# Nanobody mutations at the FlhE interface

The target was protein FlhE from Halomonas.

Target sequence: MKLRTALALVGMLVAADAHATGSWSQQVPGPLLTSPGRTVETLLSPPDAASLSGQLVTRVRWRFDHDSAPGGFEGSLCHQEACVEVIHPFGWTDALYGKPADRSLHFRFRRLSPQGPPIKIRYLQVIVDYR

Starting nanobody, numbered sequentially along the chain: QVQLQESGGGTVQPGGSLKLSCSAAPEDPLRDYPSGWFRQAPGQEREFVAGISGKGDNTYYADSVKGRFTISRDNAMNAVYLQMNSVKAEDTAVYYCAALEDNYDYGLPFFTDYWGQGTQVTVSS

This is the structural model for those sequences.
């Protein structure tokens, strides 16, 4: 059963799944992808990491927009060195289950082709459910 | 609360075609919501199939369906479609429509994902 809440304010108990007790969320401006082959990292930090000491990730959800990208790009979402592939601009993963929730996440984006204008990533967002 | 309804599932022979539809009530316009199709075979995790931006100007496909499936949207019909061509036995699954509503609470991101009940697609030889 999923439990959801808008607890980005206080990091309190949230409705995500049977194991989650809270969540945090973050939105940052996304990067501009200009050079093919160059990986661009963007950090997303919990708003109040101190309140999350000892908490563990149960699920990470993401969302972003981007301009038309005829040549494509690839992305991953990483907790330190543990990364999951980002194929599409909204989704979720349980692959980071059990990792410390008080750490930042970072996206890695890489433009695949010089075709078209630079690719702007917008509304780069995560919601991290934790227990 | 947005309620999504899938339709168009059924049985199809390998190599055949099927078109799935996902719609919502007129008061819940999907035109601003990124939407997508996911599928789940028995004993498997739900996997991404195809996605489309709210404006329809970006589409995304899992490698396993590229070149065979096409996602599209029709804002006048308040619907998102998945055209499945050249279907294979491994395409057998329950297909779910999903849409993402953006919100903010006190200046921080809050987004809600909505899911349909699922529609069965069976590819039988």
């Amino acid at each position: 059963m999923k439990l959801r809440t808008a607890l980005a304010l206080v990091g309190m108990l949230v409705a995500a799944d049977a194991h989650a007790t809270g969540s945090w969320s973050q939105q940052v401006p996304g990067p501009l992808l200009t050079s093919p082959g160059r990986t661009v990292e963007t950090l997303l930090s919990p708003p109040d990491a101190a309140s999350l000491s000892g908490q563990l990730v149960t699920r990470v959800r993401w969302r972003f927009d981007h301009d038309s990208a005829p040549g494509g790009f690839e992305g991953s979402l990483c907790h330190q060195e543990a990364c999951v592939e980002v194929i599409h601009p909204f989704g979720w993963t349980d692959a980071l289950y059990g990792k410390p929730a008080d750490r930042s996440l970072h996206f890695r984006f890489r433009r695949l082709s010089p075709q078209g204008p630079p690719i702007k990533i917008r509304y780069l967002q995560v919601i991290v459910d934790y227990r | 609360q947005v309620q999504l309804q899938e339709s168009g599932g059924g049985t199809v022979q390998p190599g055949g075609s099927l078109k799935l539809s996902c719609s919502a009530a007129p008061e819940d316009p999907l035109r601003d919501y990124p939407s997508g199709w996911f599928r789940q075979a028995p004993g498997q995790e739900r996997e991404f199939v195809a996605g489309i931006s709210g404006k329809g100007d970006n589409t995304y496909y899992a490698d396993s369906v590229k070149g065979r499936f096409t996602i599209s949207r029709d804002n006048a019909m308040n619907a998102v479609y998945l055209q499945m061509n050249s279907v294979k036995a491994e395409d057998t699954a329950v297909y779910y429509c999903a849409a993402l509503e953006d919100n903010y609470d006190y200046g921080l991101p809050f987004f809600t994902d909505y899911w349909g009940q699922g529609t069965q697609v069976t590819v039988s030889s």

All structures and binding outcomes below were predicted computationally, and none was measured.

## The CDR3 and CDR2 loops

Round 1 made the CDR3 mutation Y106G, which left predicted binding about the same. Neither residue touched the target steadily, so the ring appeared dispensable, although the pose shifted. The starting nanobody remained the parent sequence.

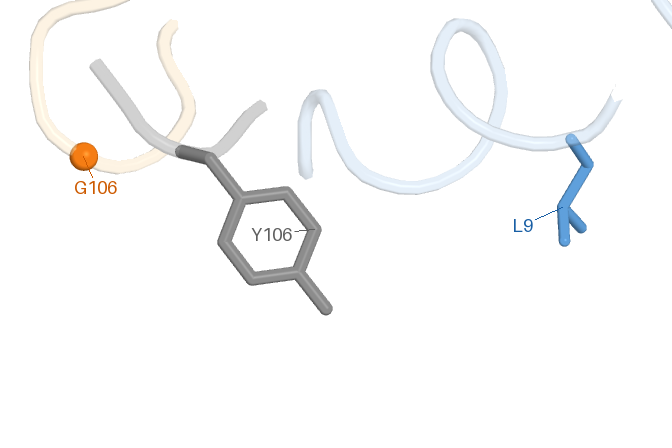
Y106G near target L9, with the old side chain in gray, the new in orange and target residues in blue. In every panel, a dashed line is a polar contact in that particular model; the discussion ignores those that don't recur across predictions.

In round 2, N58Y, P109T and F110Q sent computed binding sharply down, and were dropped. Binder N58 and F110 had made little contact, whereas P109 had lain against target Q26, Q27 and Q125, with a backbone hydrogen bond to S25. Losing proline's rigidity may have mattered, but the variant had no reliable pose to inspect.

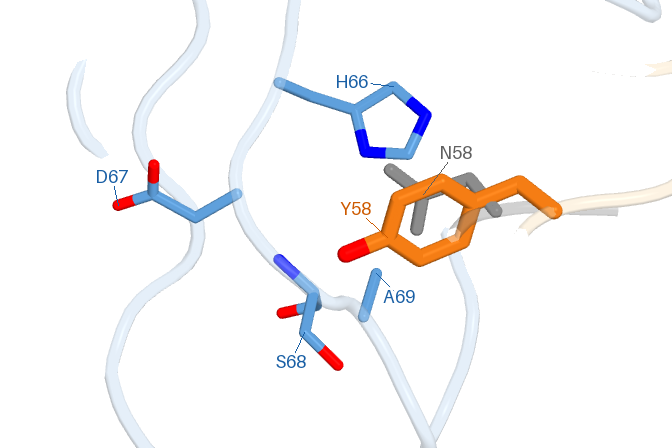
N58Y beside target H66, D67, S68 and A69.

Round 3 combined L100D, Y104D, F110W and T112I, and came out far behind in the prediction. Of these binder positions, only L100 had been well engaged, against target R63 and F90. A carboxylate plausibly suited that aromatic ring poorly, but the model could not place the variant confidently, and it was discarded.

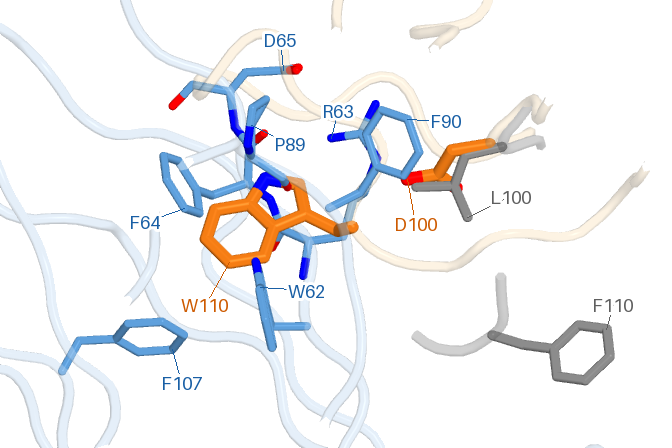
F110W and L100D laid onto the earlier pose, near target R63, P89 and F90.

G56T, in round 4, was predicted to improve binding and became the parent sequence. Neither residue at this CDR2 position made a steady contact, so direct interactions did not explain the gain. Replacing glycine may have restricted the loop. In the shifted pose, binder F110 rested on target S25, Q26, Q27 and Q125.

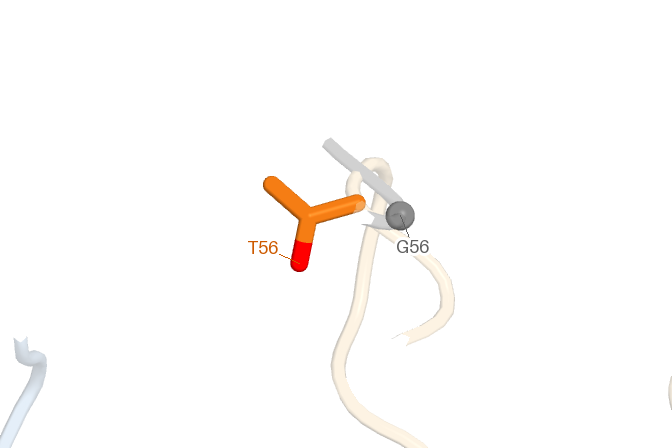
G56T, with no target residue close enough to be drawn.

Round 5 introduced Y60F, L100I and F110V, which were predicted to impair binding severely and were not kept. Binder Y60 had hydrogen-bonded to target H66 and touched H88 and P89. The mutations removed its hydroxyl, reshaped the side chain facing target F90 and shrank binder residue 110. Without a dependable pose, their effects could not be separated.

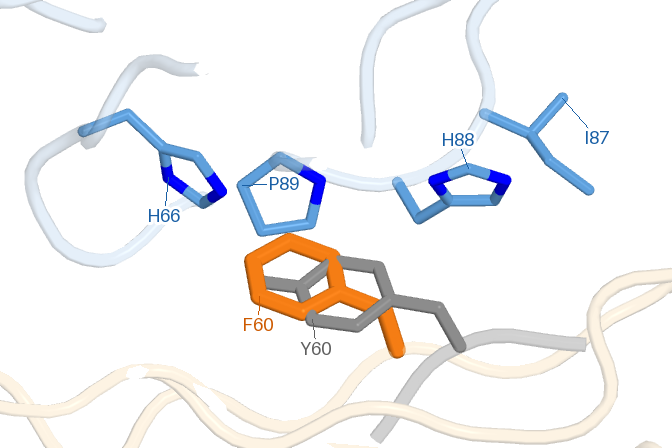
Y60F beside target H66, I87, H88 and P89.

With P109L alone, in round 6, computed binding fell steeply, so proline stayed. Binder P109 had lain against target I127, while the leucine variant found no convincing pose. Because leucine is also hydrophobic, proline's compact shape or backbone constraint was probably what counted.

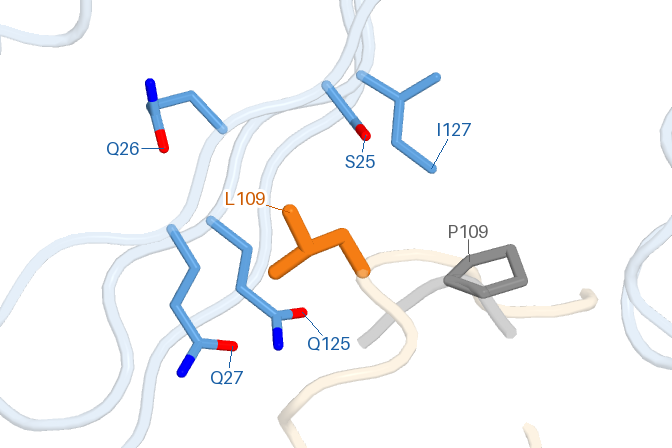
P109L near target S25, Q26, Q27, Q125 and I127.

## The target strands around S25 and R61

Round 7 paired S53N with F110Y and came out behind in the prediction, leaving the parent sequence unchanged. As the pose shifted, binder residue 110 traded its contacts with target S25, Q26, Q27 and Q125 for one with I127. Binder N53 only grazed target P89, apparently offering little compensation.

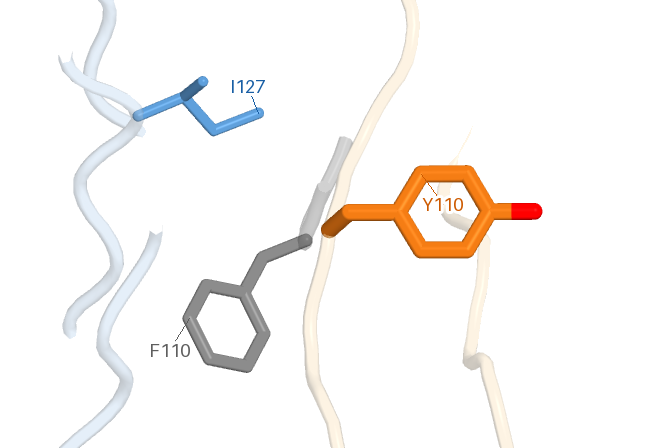
F110Y by target I127, with the old binder laid onto the new pose.

In round 8, Y33S, D105R, L108R and F110Y raised computed binding, and all were carried forward. Binder R108 hydrogen-bonded to target Q26 and the S25 backbone and touched P47, where leucine had made no steady contact. Binder Y110 again met target I127, but now also hydrogen-bonded to R61, suggesting that its value depended on context. Binder S33 and R105 made little or no contact, and framework R46 left target W92 as the pose moved. No single mutation could be credited.

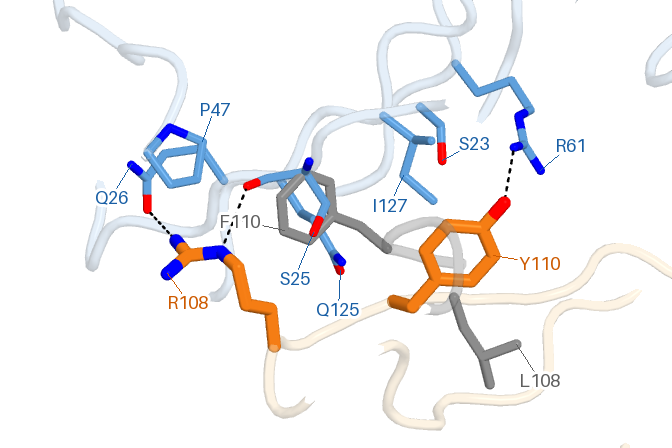
F110Y and L108R near target S25, Q26, P47, R61 and I127, with the old binder laid onto the new pose.

Y60F and R108Y, in round 9, were predicted to impair binding and were rejected. Binder F60 kept target H66 and P89 but lost H88. Binder Y108 still touched target P47, without arginine's hydrogen bonds to S25 and Q26. Either loss could have contributed.

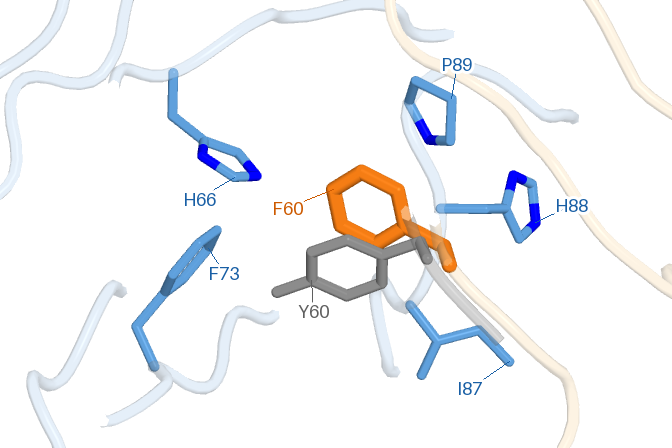
Y60F beside target H66, I87, H88 and P89.

Round 10 tested P34N, S35I and F111S, and the variant trailed far behind in the prediction. Binder F111 had covered target R61, W62, R63, Q125 and I127, a surface too broad for serine, and P34 had touched F90. The nanobody adopted a different pose, with N34 hydrogen-bonded to the target P70 backbone and I35 and S111 scarcely in contact. The parent sequence was retained.

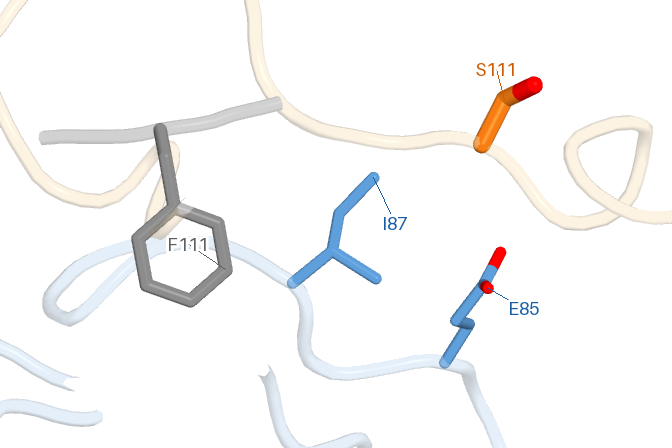
F111S near target E85 and I87, with the old binder laid onto the new pose.

## The surface around target R63 and F90

In round 11, T56S with L100Y came out ahead in the prediction and became the parent sequence. Binder Y100 kept leucine's contacts with target R63 and F90, reached G91 and formed a backbone hydrogen bond to R63. Binder residue 56 moved its hydrogen bond from target D65 to the H66 backbone. These and other rearrangements apparently outweighed the lost salt bridge between binder D102 and target R63.

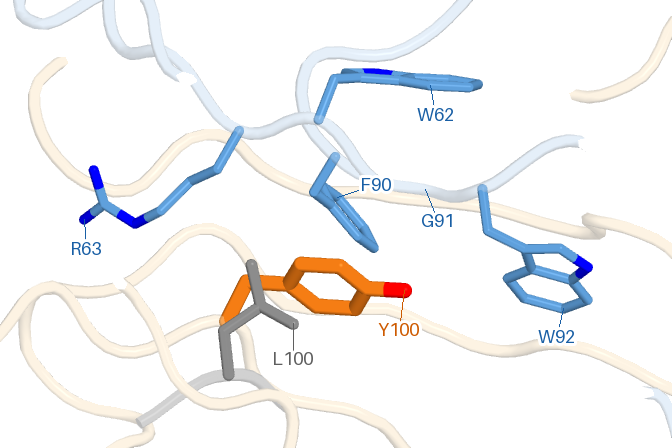
L100Y among target W62, R63, F90, G91 and W92.

Computed binding went down with S56P, Y60D and Y100L in round 12, and none was adopted. Binder P56, lacking a hydrogen-bond donor, lost target H66 and D67. Binder D60 still hydrogen-bonded to target H66 but no longer reached H88, while L100 gave up G91 and the backbone bond to R63. A weaker hold by CDR2 was a plausible cause.

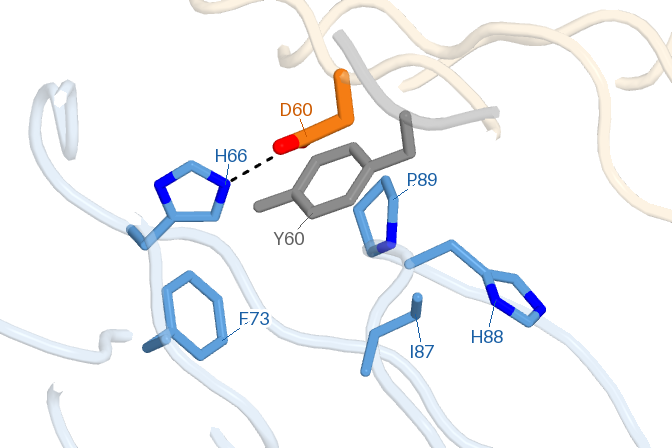
Y60D beside target H66, I87, H88 and P89.

Round 13 combined D32I, P34M and Y100L, which were predicted to improve binding and formed the new parent sequence. Binder M34 lay on target P89 and F90, a suitable surface for its flexible nonpolar chain, while I32 made no steady contact. In the shifted pose, binder S33 and S53 gained hydrogen bonds to target R63 and D65, respectively. L100 gave up the same contacts as before, showing that tyrosine was not required in this setting.

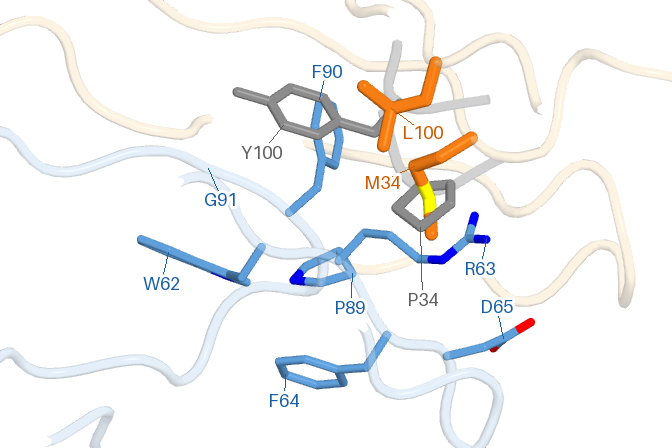
Y100L and P34M near target R63, D65, P89 and F90.

L100W and F111Y, in round 14, lowered computed binding and were set aside. Binder W100 left target F90 and took over the patch that F111 had covered, while Y111 moved toward target S25 and Q27. Binder D102 lost its salt bridge to target R63, and P109 its backbone bonds to S25 and Q125. The larger side chains seemed to have displaced CDR3.

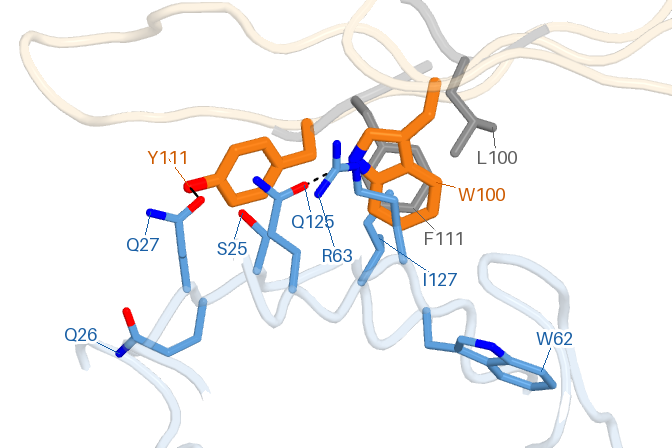
F111Y and L100W near target S25, Q27, W62, R63, Q125 and I127.

## The edges of the interface

Round 15 made R108I, with no clear change in predicted binding, and arginine was kept. In this parent sequence, binder R108 only rested on target P47. Isoleucine preserved that contact and added S25, suggesting that the positive charge was unnecessary here.

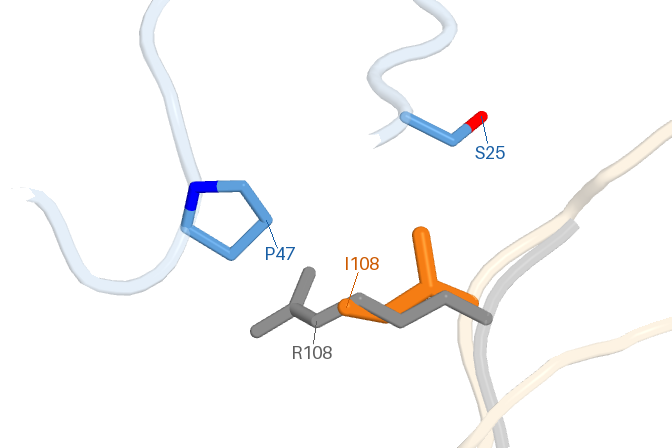
R108I beside target S25 and P47.

In round 16, Y110K and F111Y were predicted to impair binding greatly and were discarded. Binder Y110 had hydrogen-bonded to target S23 and R61 and touched I127, whereas lysine, possibly repelled by R61, held no steady contact. Binder Y111 slipped off target W62, R63 and Q125, and the D102 salt bridge to target R63 broke.

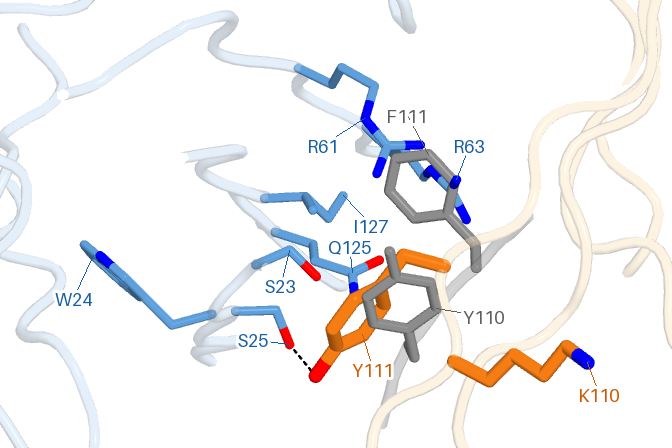
F111Y and Y110K near target S23, S25, R61, R63 and I127.

With S35N, G36S, N58R and L100F, in round 17, computed binding dropped substantially, and the parent sequence stood. Binder N35 still just brushed target F90, S36 leaned on it, R58 kept the bond to the target H66 backbone, and F100 retained leucine's partners. These contacts did not explain the decline. Crowding near target F90 may have driven the pose shift, which cost binder S33 and S53 their hydrogen bonds.

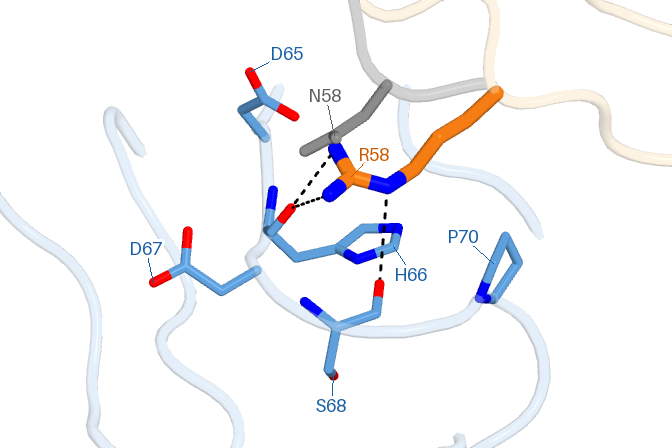
N58R near target D65, H66, D67 and S68.

## What the predictions favor

The best design came from round 13. It carried D32I, Y33S, P34M, G56S, D105R, L108R and F110Y, had a confidently modelled interface, and came out far ahead of the starting nanobody in the prediction.

Final sequence: QVQLQESGGGTVQPGGSLKLSCSAAPEDPLRISMSGWFRQAPGQEREFVAGISGKSDNTYYADSVKGRFTISRDNAMNAVYLQMNSVKAEDTAVYYCAALEDNYRYGRPYFTDYWGQGTQVTVSS

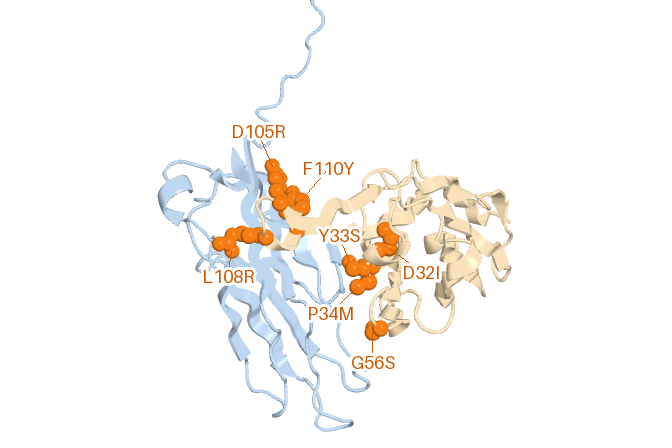
The final complex, with the target in pale blue, the binder in pale orange and side chains that differ from the start as orange spheres.

The predictions favored a CDR3 with P109 against the target strands, F111 across target R61, W62, R63, Q125 and I127, and Y110 hydrogen-bonded to target S23 and R61. Acidic binder residues D102 and D113 paired with target R63 and R61. Binder position 108 accepted arginine or isoleucine beside target P47.

Target H88, P89, F90 and W92 suited nonpolar partners, supplied by binder M34, F38, F48, A98, L100 and W115, with tyrosine also workable at position 100. Target D65 and H66 suited the polar groups of binder S53, S56, N58 and Y60.

The clearest change to avoid was P109L. The predictions also disfavored variants that replaced binder Y60 or F111, put lysine at 110, or put aspartate, isoleucine, phenylalanine or tryptophan at 100, although these were tested only in combinations.